Mutations in a nanobody designed against a bacterial protein domain

A histidine at the end of a short, acidic helix marks the site on the target, a bacterial large polyvalent protein associated domain-containing protein, here possibly a single domain. All structures and binding changes described are computed, not measured.

Target sequence: MKDERGLYYHPFPQNTHVRMYVRETGEGTCFRLWNSDDPNLWEEHGWVSYDAIRQASAMYKGEGFNPNEAYDIEVARELLRKTS

Starting nanobody: QVKLQQSGGGLVQPGGSLRLSCAASESISGLYYYGWYRQAPGNQRELVATIYSDGITNYADSVKGRFTISRDNAKNTVYLQMNNLEPGDTAVYYCNLVAVRRGNLLAEYWGQGTQVTVSS

A model of the two together, with the target as the first chain:
């Protein structure tokens, strides 16, 4: 999907107010969260690289939440491929 | 919002040592990590060392035993001690911070880069 902010997917399919924007850079695939119910999150998080997501996965021990659930590299790559 | 200010690079001879510093503009609580990356001309950026909020560290194989990452929480500063430097360590070194924000989502910050040159 695409809008004025760029390419995005819904990381939580039951809540379409949340959008995960994706872009490809020289440093790899990057993600940026937007939420219509909390628009300040756009500036709070900014663009996050996939390498950061990989490294951050080591921090979520025993919590049940995995950053790869919201930051979906396979969906991001498919979106970027289809628009290239 | 968080700014990372780097210092401590320069020119050294093979076998020399340098200490890189990276000062964060504010204290970071909760879950986070600092990383040191390096990039030589024509190469991809390479992760060199990480230190997590719980104190666990990891190193690239190419620097194990020579480089040490550490932090001083009172100064909001992370360090990279680089010993027994080799010409292959020549690169721009970047400090990186990744912090967990509300909603269990991430924020990523980068320092401005510091040149390290190892030449005979």
């Amino acid at each position: 999907m695409k809008d004025e902010r760029g390419l995005y997917y819904h990381p939580f399919p039951q809540n379409t107010h949340v959008r995960m924007y994706v872009r490809e850079t020289g440093e790899g695939t990057c993600f940026r969260l937007w939420n219509s119910d909390d628009p300040n999150l756009w500036e709070e998080h900014g663009w996050v690289s996939y390498d950061a997501i990989r490294q951050a996965s080591a921090m979520y021990k025993g919590e049940g939440f995995n950053p790869n659930e919201a930051y979906d590299i396979e969906v991001a790559r498919e979106l970027l491929r289809k628009t290239s | 919002q968080v700014k990372l200010q780097q210092s401590g690079g320069g020119l050294v001879q093979p076998g020399g040592s340098l200490r890189l510093s990276c000062a964060a503009s504010e204290s970071i609580s909760g879950l986070y990590y600092y990383g040191w990356y390096r990039q030589a001309p024509g190469n991809q950026r390479e992760l060199v060392a990480t230190i997590y909020s719980d104190g666990i560290t990891n190193y690239a194989d190419s620097v194990k035993g020579r480089f040490t990452i550490s932090r001083d929480n009172a100064k909001n500063t992370v360090y990279l001690q680089m010993n027994n430097l080799e010409p292959g360590d020549t690169a721009v070194y970047y400090c990186n911070l990744v912090a967990v924000r509300r909603g269990n989502l991430l924020a990523e910050y980068w320092g401005q880069g510091t040149q390290v040159t190892v030449s005979s």

Numbering is sequential along each chain and follows no antibody scheme. The nanobody's CDR3 loop lies against target His45 and Tyr71, while CDR1 and CDR2 face the helix carrying target Gln55, Ala56 and Met59. Each variant is compared with the reference, the best design so far, which is initially the starting nanobody.

1. R101Y/E108N alters CDR3, where Arg101 rests against target His45 and Glu108 hydrogen-bonds to the backbone and side chain of target Ser49. The variant is predicted to bind far more weakly and has no reliable docked position. The shorter, neutral asparagine may fail to hold Ser49, although either mutation could be responsible.

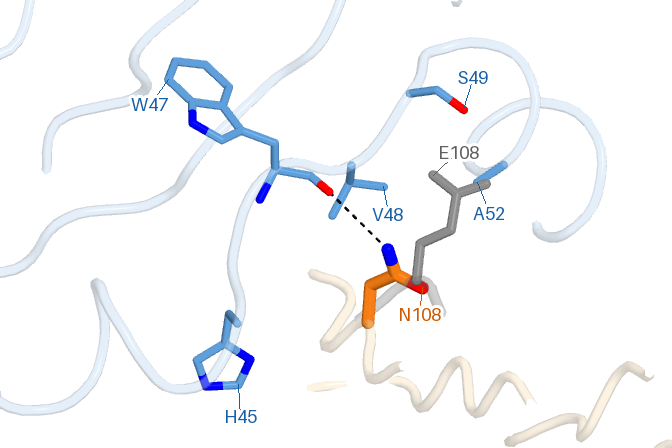
E108N near target Val48, Ser49 and Ala52, with the old side chain gray, the new one orange and target residues blue. These views use one predicted model apiece and draw its polar contacts as dashes; the text counts only contacts that most of the models share.

2. L31P/Y32I changes CDR1, where Leu31 grazes target Met59, Tyr60 and Glu63, and Tyr32 grazes Met59. Computed binding is essentially unchanged, and the reference stays. Ile32 packs against target Ala56, Met59 and Tyr60, but binder Tyr33 loses Ala56, so the gain and loss may cancel.

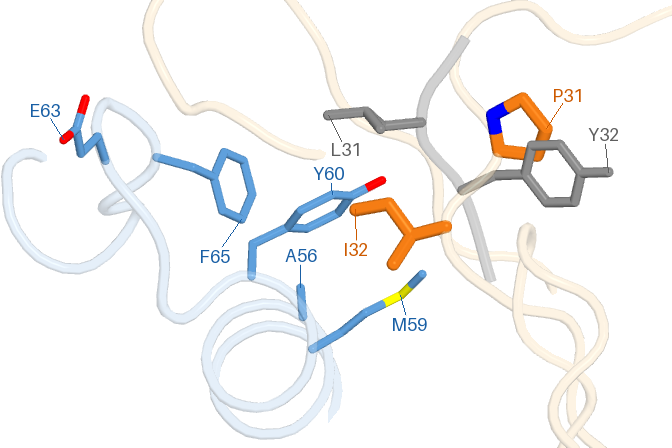
L31P and Y32I beside target Ala56, Met59 and Tyr60.

3. L31I/L106R pairs a conservative change at the peripheral Leu31 with replacement of CDR3 Leu106, which nestles among target Val48, Ile53, Ala56 and Tyr71. It is expected to reduce affinity sharply, and no dependable complex emerges. Arginine is the likelier cause, since it would place a charge in a hydrophobic pocket.

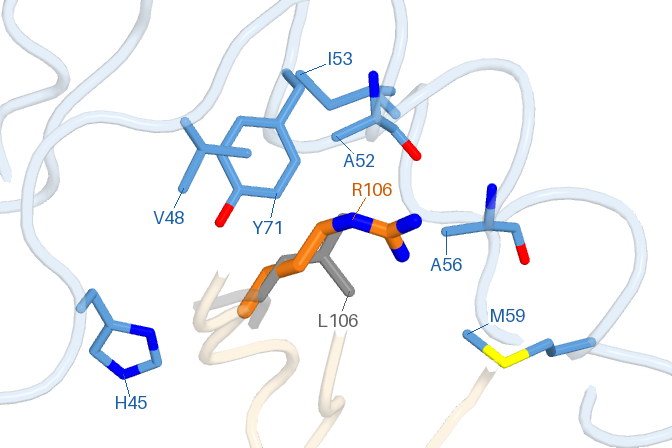
L106R, laid onto the reference pose, among target Val48, Ile53, Ala56 and Tyr71.

4. In D54S/N104G, the replaced CDR2 Asp54 only brushes target Lys61, while CDR3 Asn104 leans on target Phe65. This is a much poorer predicted binder. The nanobody shifts, Gly104 scarcely reaches the target, and binder Arg101 and Leu106 lose contacts with target His45. Glycine may leave the loop too flexible.

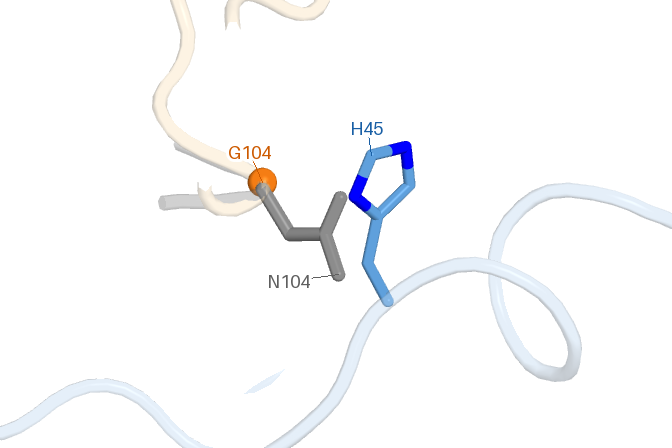
N104G near target His45, with the old binder laid onto the new pose.

5. V98M/R102Y replaces CDR3 Val98, which sits against target Ala52, and Arg102, which forms a salt bridge with target Asp38. Computed binding goes down steeply, leaving the docking uncertain. Tyrosine cannot keep the charge pairing, and methionine may crowd the target helix.

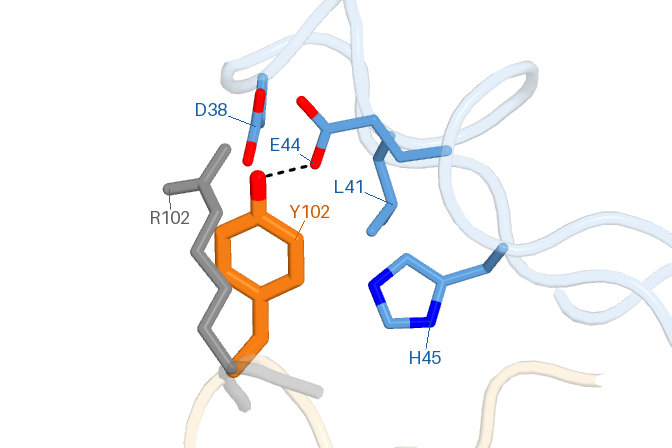
R102Y beside target Asp38, Leu41, Glu44 and His45.

6. Y33V/Y52I removes aromatic rings from CDR1 and CDR2. Tyr33 covers target Gln55 and Ala56, while Tyr52 hydrogen-bonds to the Gln55 backbone and touches Ala58 and Met59. The pair is computed to be strongly unfavorable, with no trustworthy pose. These shorter, branched residues may not reach the helix, and isoleucine's side chain cannot hydrogen-bond.

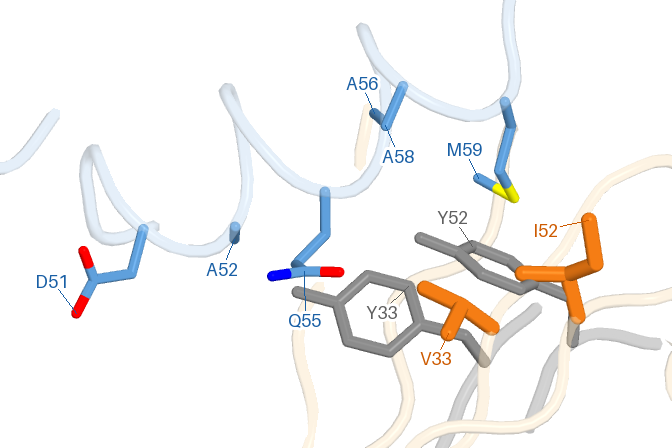
Y33V and Y52I facing target Gln55, Ala56, Ala58 and Met59.

7. L31K/L106F changes the lightly engaged Leu31 and the pocket residue Leu106, whose backbone bonds to target His45 and Tyr71. The variant is predicted to bind more tightly and becomes the reference. Lys31 lies along target Met59 and Tyr60 and forms a salt bridge with Glu63. Phe106 keeps the backbone bonds and trades target Val48 for Tyr60 and Pro67. Binder Asn104 gains hydrogen bonds to target Tyr60, and Arg102 a backbone bond to target His45. Charge pairing at the rim and a fuller pocket may both contribute.

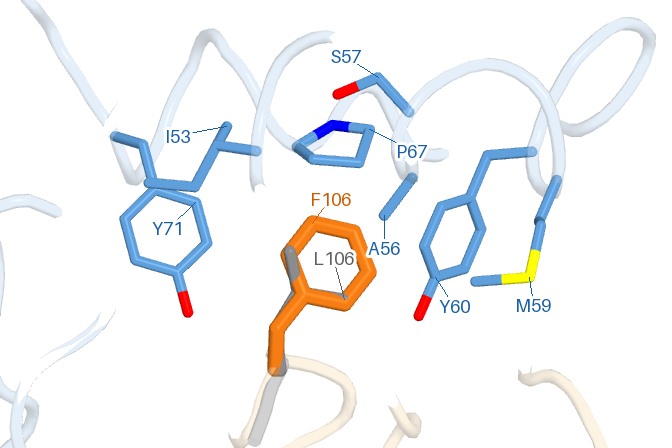
L106F among target Ile53, Ala56, Tyr60, Pro67 and Tyr71.

8. Y52F/V100F removes the hydroxyl from Tyr52, which bonds to the target Gln55 backbone, and enlarges CDR3 Val100, which touches target Tyr60. A large drop in affinity is expected, and the nanobody cannot be placed with confidence. Loss of the hydrogen bond and crowding near Tyr60 are both plausible causes.

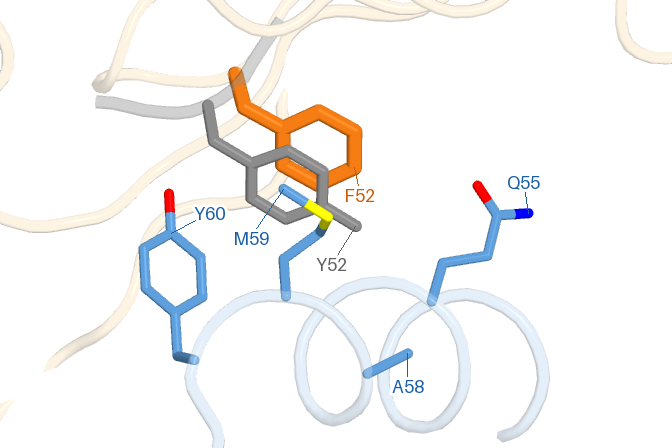
Y52F near target Gln55, Ala58 and Met59.

9. Y52F/N104G combines the same hydroxyl removal with replacement of Asn104, now hydrogen-bonded to target Tyr60. It is predicted to bind much more weakly, again without a settled pose. Polar anchors are removed from separate loops, and either loss could matter.

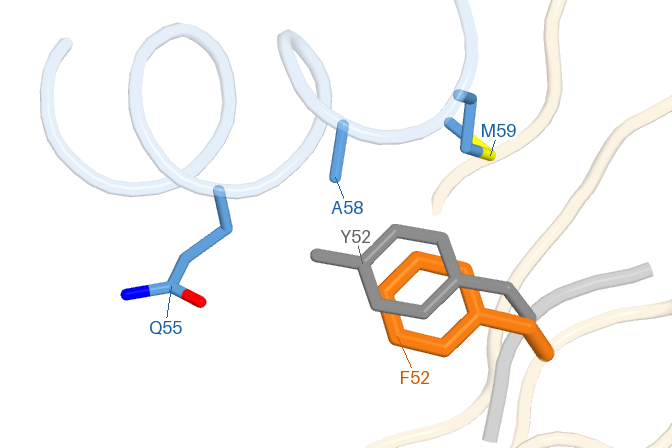
Y52F facing target Gln55, Ala58 and Met59.

10. V100F/N104G keeps Tyr52 and changes Val100 and Asn104, both in contact with target Tyr60. Computed binding falls substantially, although the complex still forms. Phe100 continues to touch Tyr60, whereas Gly104 loses the hydrogen bonds and only skims target Phe65. No single mutation explains variants 8 to 10, and the lost poses in 8 and 9 suggest a role for the Tyr52 hydroxyl.

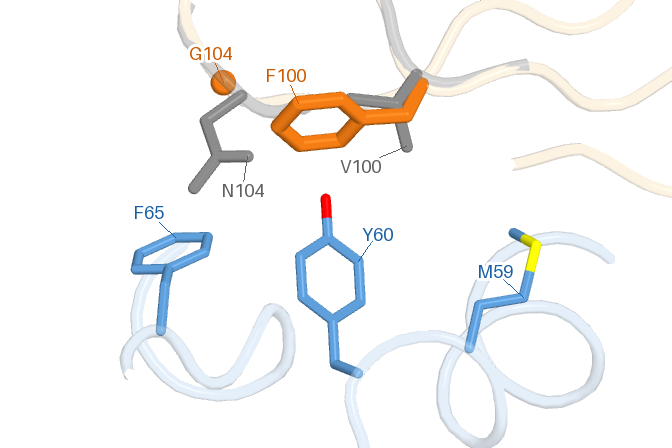
V100F and N104G beside target Met59, Tyr60 and Phe65.

11. Y33L/I56T replaces Tyr33, which lies over target Gln55 and Ala56, and CDR2 Ile56, which has no persistent target contact. This is a better predicted binder, and both mutations pass into the reference. Leu33 preserves the packing, binder Val98 gains target Ala56, and Thr56 stays clear of the target. Leucine may let the helix sit closer, though an indirect effect of threonine cannot be excluded.

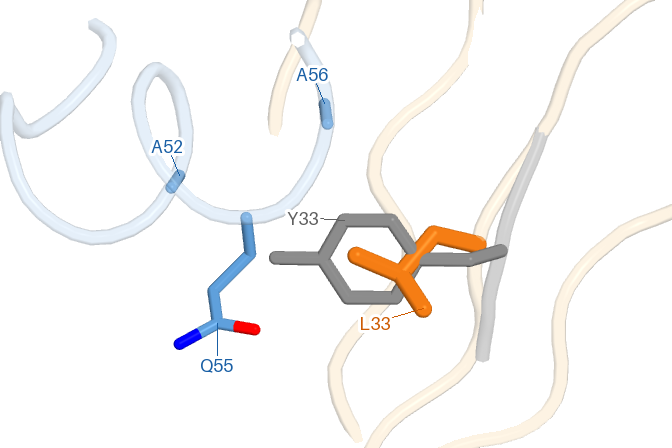
Y33L against target Ala52, Gln55 and Ala56.

12. Y52G/V98R strips the side chain from Tyr52, which engages target Gln55 and Met59, and replaces Val98, seated on target Ala52 and Ala56. The change is computed to be highly unfavorable and yields no credible docking. Glycine probably leaves a gap, while arginine seems too large and polar for a surface of alanines.

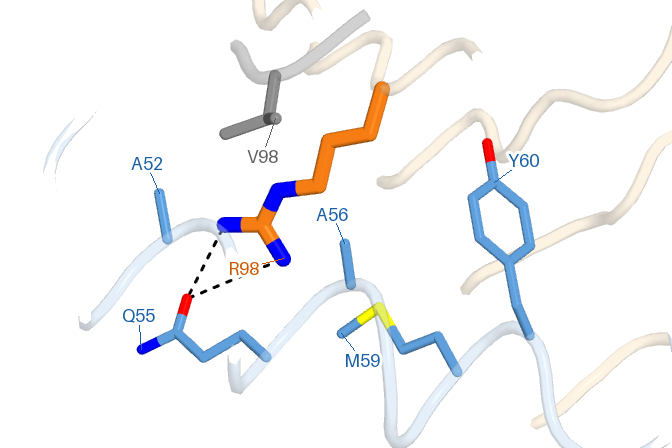
V98R near target Ala52, Gln55 and Ala56.

13. Y52M/F106I exchanges Tyr52, bonded to target Gln55, and Phe106, lodged between target Ile53, Tyr60 and Tyr71, for nonaromatic residues. It is expected to reduce affinity greatly. Met52 retains only target Met59. Ile106 occupies the pocket but loses target Tyr60 and the backbone bonds to His45 and Tyr71. Hydrophobic contact apparently does not make up for the missing bonds, and branching near the backbone may distort the loop.

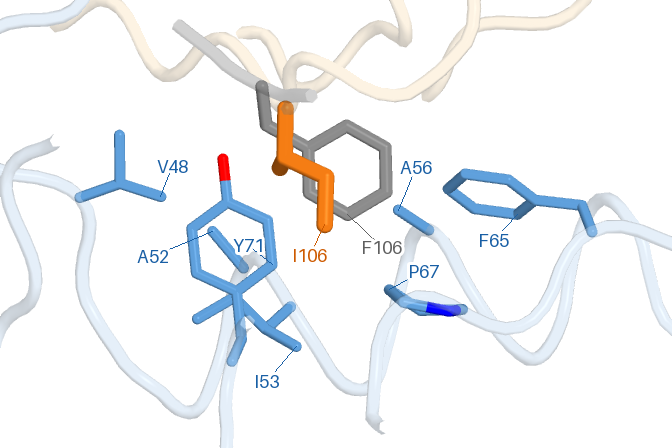
F106I among target Val48, Ile53, Phe65, Pro67 and Tyr71.

14. V100M/N104L again changes the binder residues flanking target Tyr60, with Val100 packed against it and Asn104 hydrogen-bonded to it. Computed binding goes down markedly. Met100 adds target Met59, but Leu104 keeps only the backbone bond, and binder Arg101 and Arg102 lose packing against target Glu44. The asparagine amide may help position the loop, or the longer methionine may displace it.

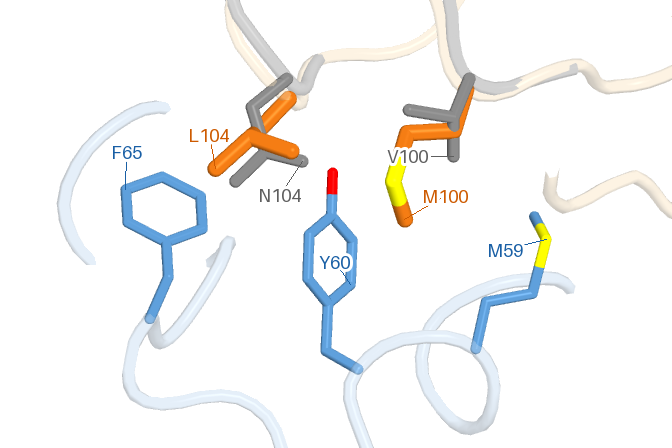
V100M and N104L near target Met59, Tyr60 and Phe65.

15. L105N/A107L alters CDR3 Leu105, which fits against target Leu33, Phe65, Ala70 and Tyr71, and Ala107, which touches target His45. The result is a far poorer predicted binder. Asn105 makes only glancing contacts, Leu107 stays on His45, and binder Arg102 loses its salt bridge to target Asp38. A polar amide probably suits this hydrophobic hollow poorly, and added bulk at 107 may push the loop outward.

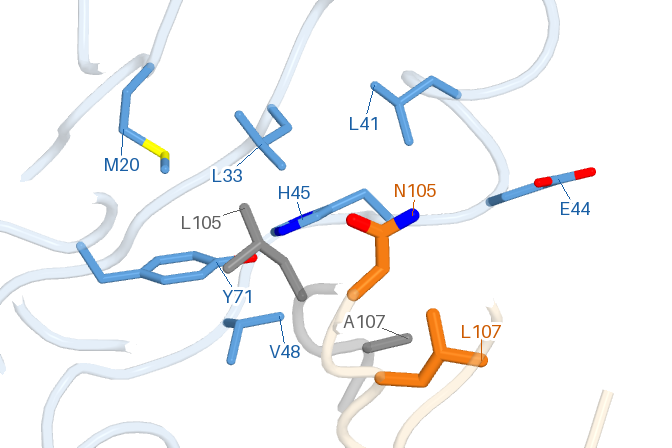
L105N and A107L near target Leu33, Leu41, His45 and Tyr71.

16. Y32S/L105K shortens Tyr32, in marginal contact with target Met59, and puts a positive charge in place of Leu105, beside target Phe65 and Tyr71. The variant is predicted to bind more weakly. Lys105 keeps target Leu33 but turns toward Leu41 and His45, giving up Phe65, Ala70 and Tyr71. Its long hydrocarbon stem may partly substitute for leucine.

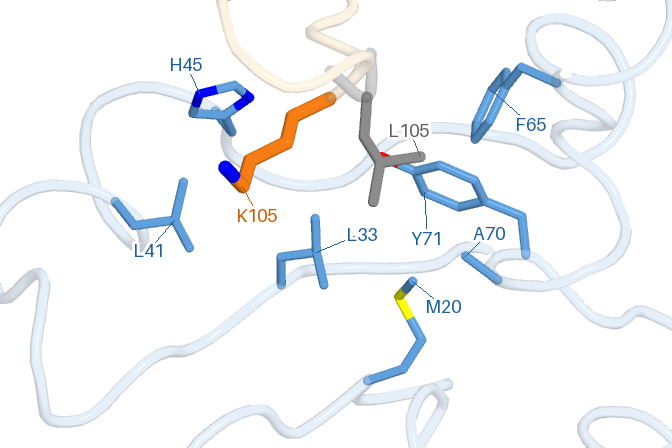
L105K among target Leu33, Leu41, His45 and Tyr71.

17. L33Y/L105D restores tyrosine in place of binder Leu33, which covers target Gln55 and Ala56, and makes the hollow-filling Leu105 acidic. Computed binding drops heavily. Tyr33 gains a hydrogen bond to the target Ala52 backbone, but binder Val98 loses target Ala56, and Asp105 touches only target Leu33 and His45. Earlier references tolerated Tyr33, so a short, charged side chain in the hollow is the likelier main cause.

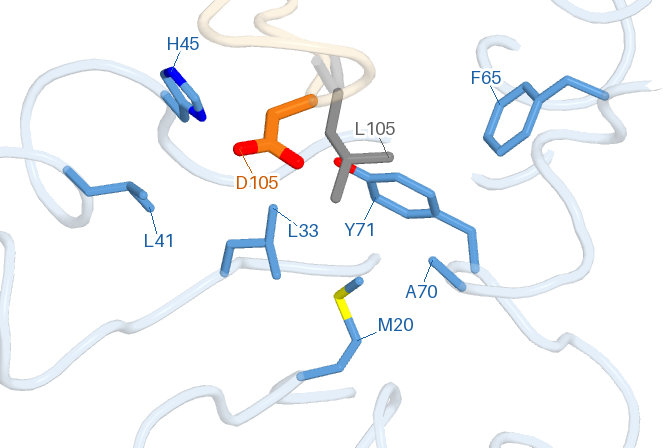
L105D near target Leu33, His45, Phe65 and Tyr71.

18. Y52H/R102H replaces Tyr52, bonded to the target Gln55 backbone, and Arg102, which now forms salt bridges with target Asp38 and Glu44. The pair is computed to be unfavorable. His52 touches only target Met59. His102 loses the salt bridges but hydrogen-bonds to Glu44 and keeps the backbone bond to target His45, which may limit the cost.

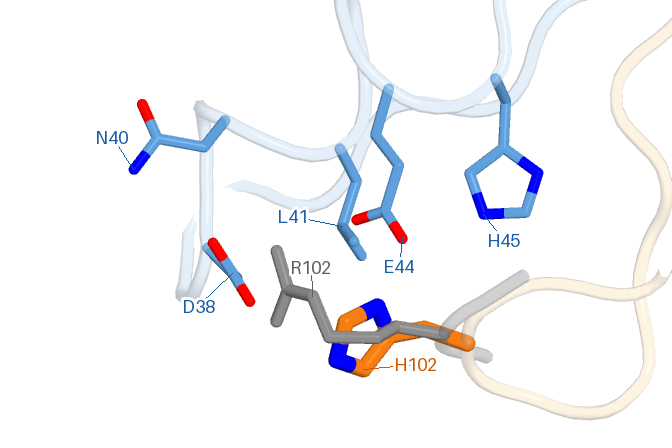
R102H beside target Asp38, Leu41, Glu44 and His45.

19. Y52H/N104L changes Tyr52 and Asn104, hydrogen-bonded to target Gln55 and Tyr60 respectively. It is expected to reduce affinity severely. Both new residues make only faint contact with the target. The loss exceeds that in variant 18, consistent with an important role for Asn104, though that variant also altered position 102.

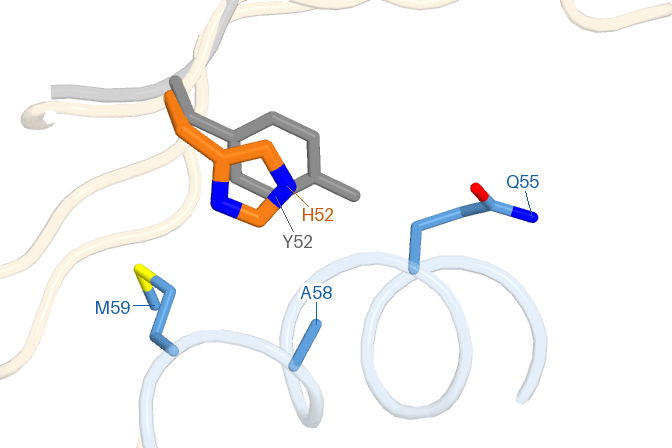
Y52H near target Gln55, Ala58 and Met59.

The best design is variant 11, which carries L31K/Y33L/I56T/L106F. It is predicted to bind far more tightly than the starting nanobody, and its interface is modelled with confidence.

Final nanobody: QVKLQQSGGGLVQPGGSLRLSCAASESISGKYLYGWYRQAPGNQRELVATIYSDGTTNYADSVKGRFTISRDNAKNTVYLQMNNLEPGDTAVYYCNLVAVRRGNLFAEYWGQGTQVTVSS

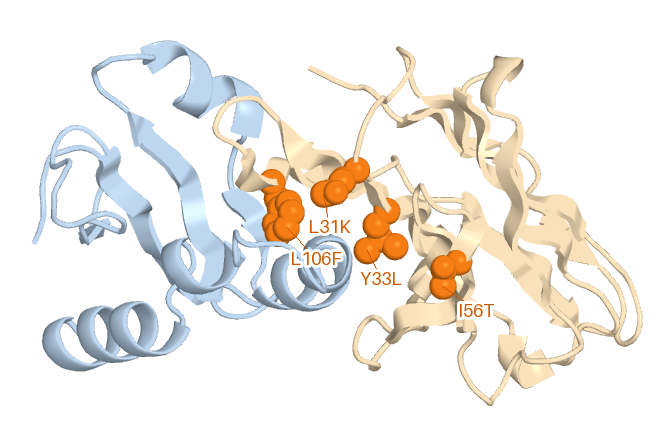
The final complex, with the target pale blue, the binder pale orange and side chains that differ from the start as orange spheres.

The predictions favor a hydrophobic CDR3 center ringed by polar anchors, although every mutation was tested in a pair, so individual roles are inferred. Binder position 105 suits leucine against target Leu33, Phe65 and Tyr71. Position 106 suits phenylalanine among target Ile53, Ala56, Tyr60 and Pro67, with its backbone bonded to His45 and Tyr71. Along the target helix, the preferred binder residues are leucine at 33 and compact valines at 98 and 100.

The favored anchors are binder Tyr52 to the target Gln55 backbone, Asn104 to target Tyr60 and Glu108 to target Ser49. Positive side chains complement the acidic rim, with binder Lys31 meeting target Glu63 and Arg102 meeting target Asp38 and Glu44. The predictions argue against polar or charged residues at 105, arginine or isoleucine at 106, added bulk at 98 or 100, and removal of the hydrogen-bonding side chains at 52 and 104.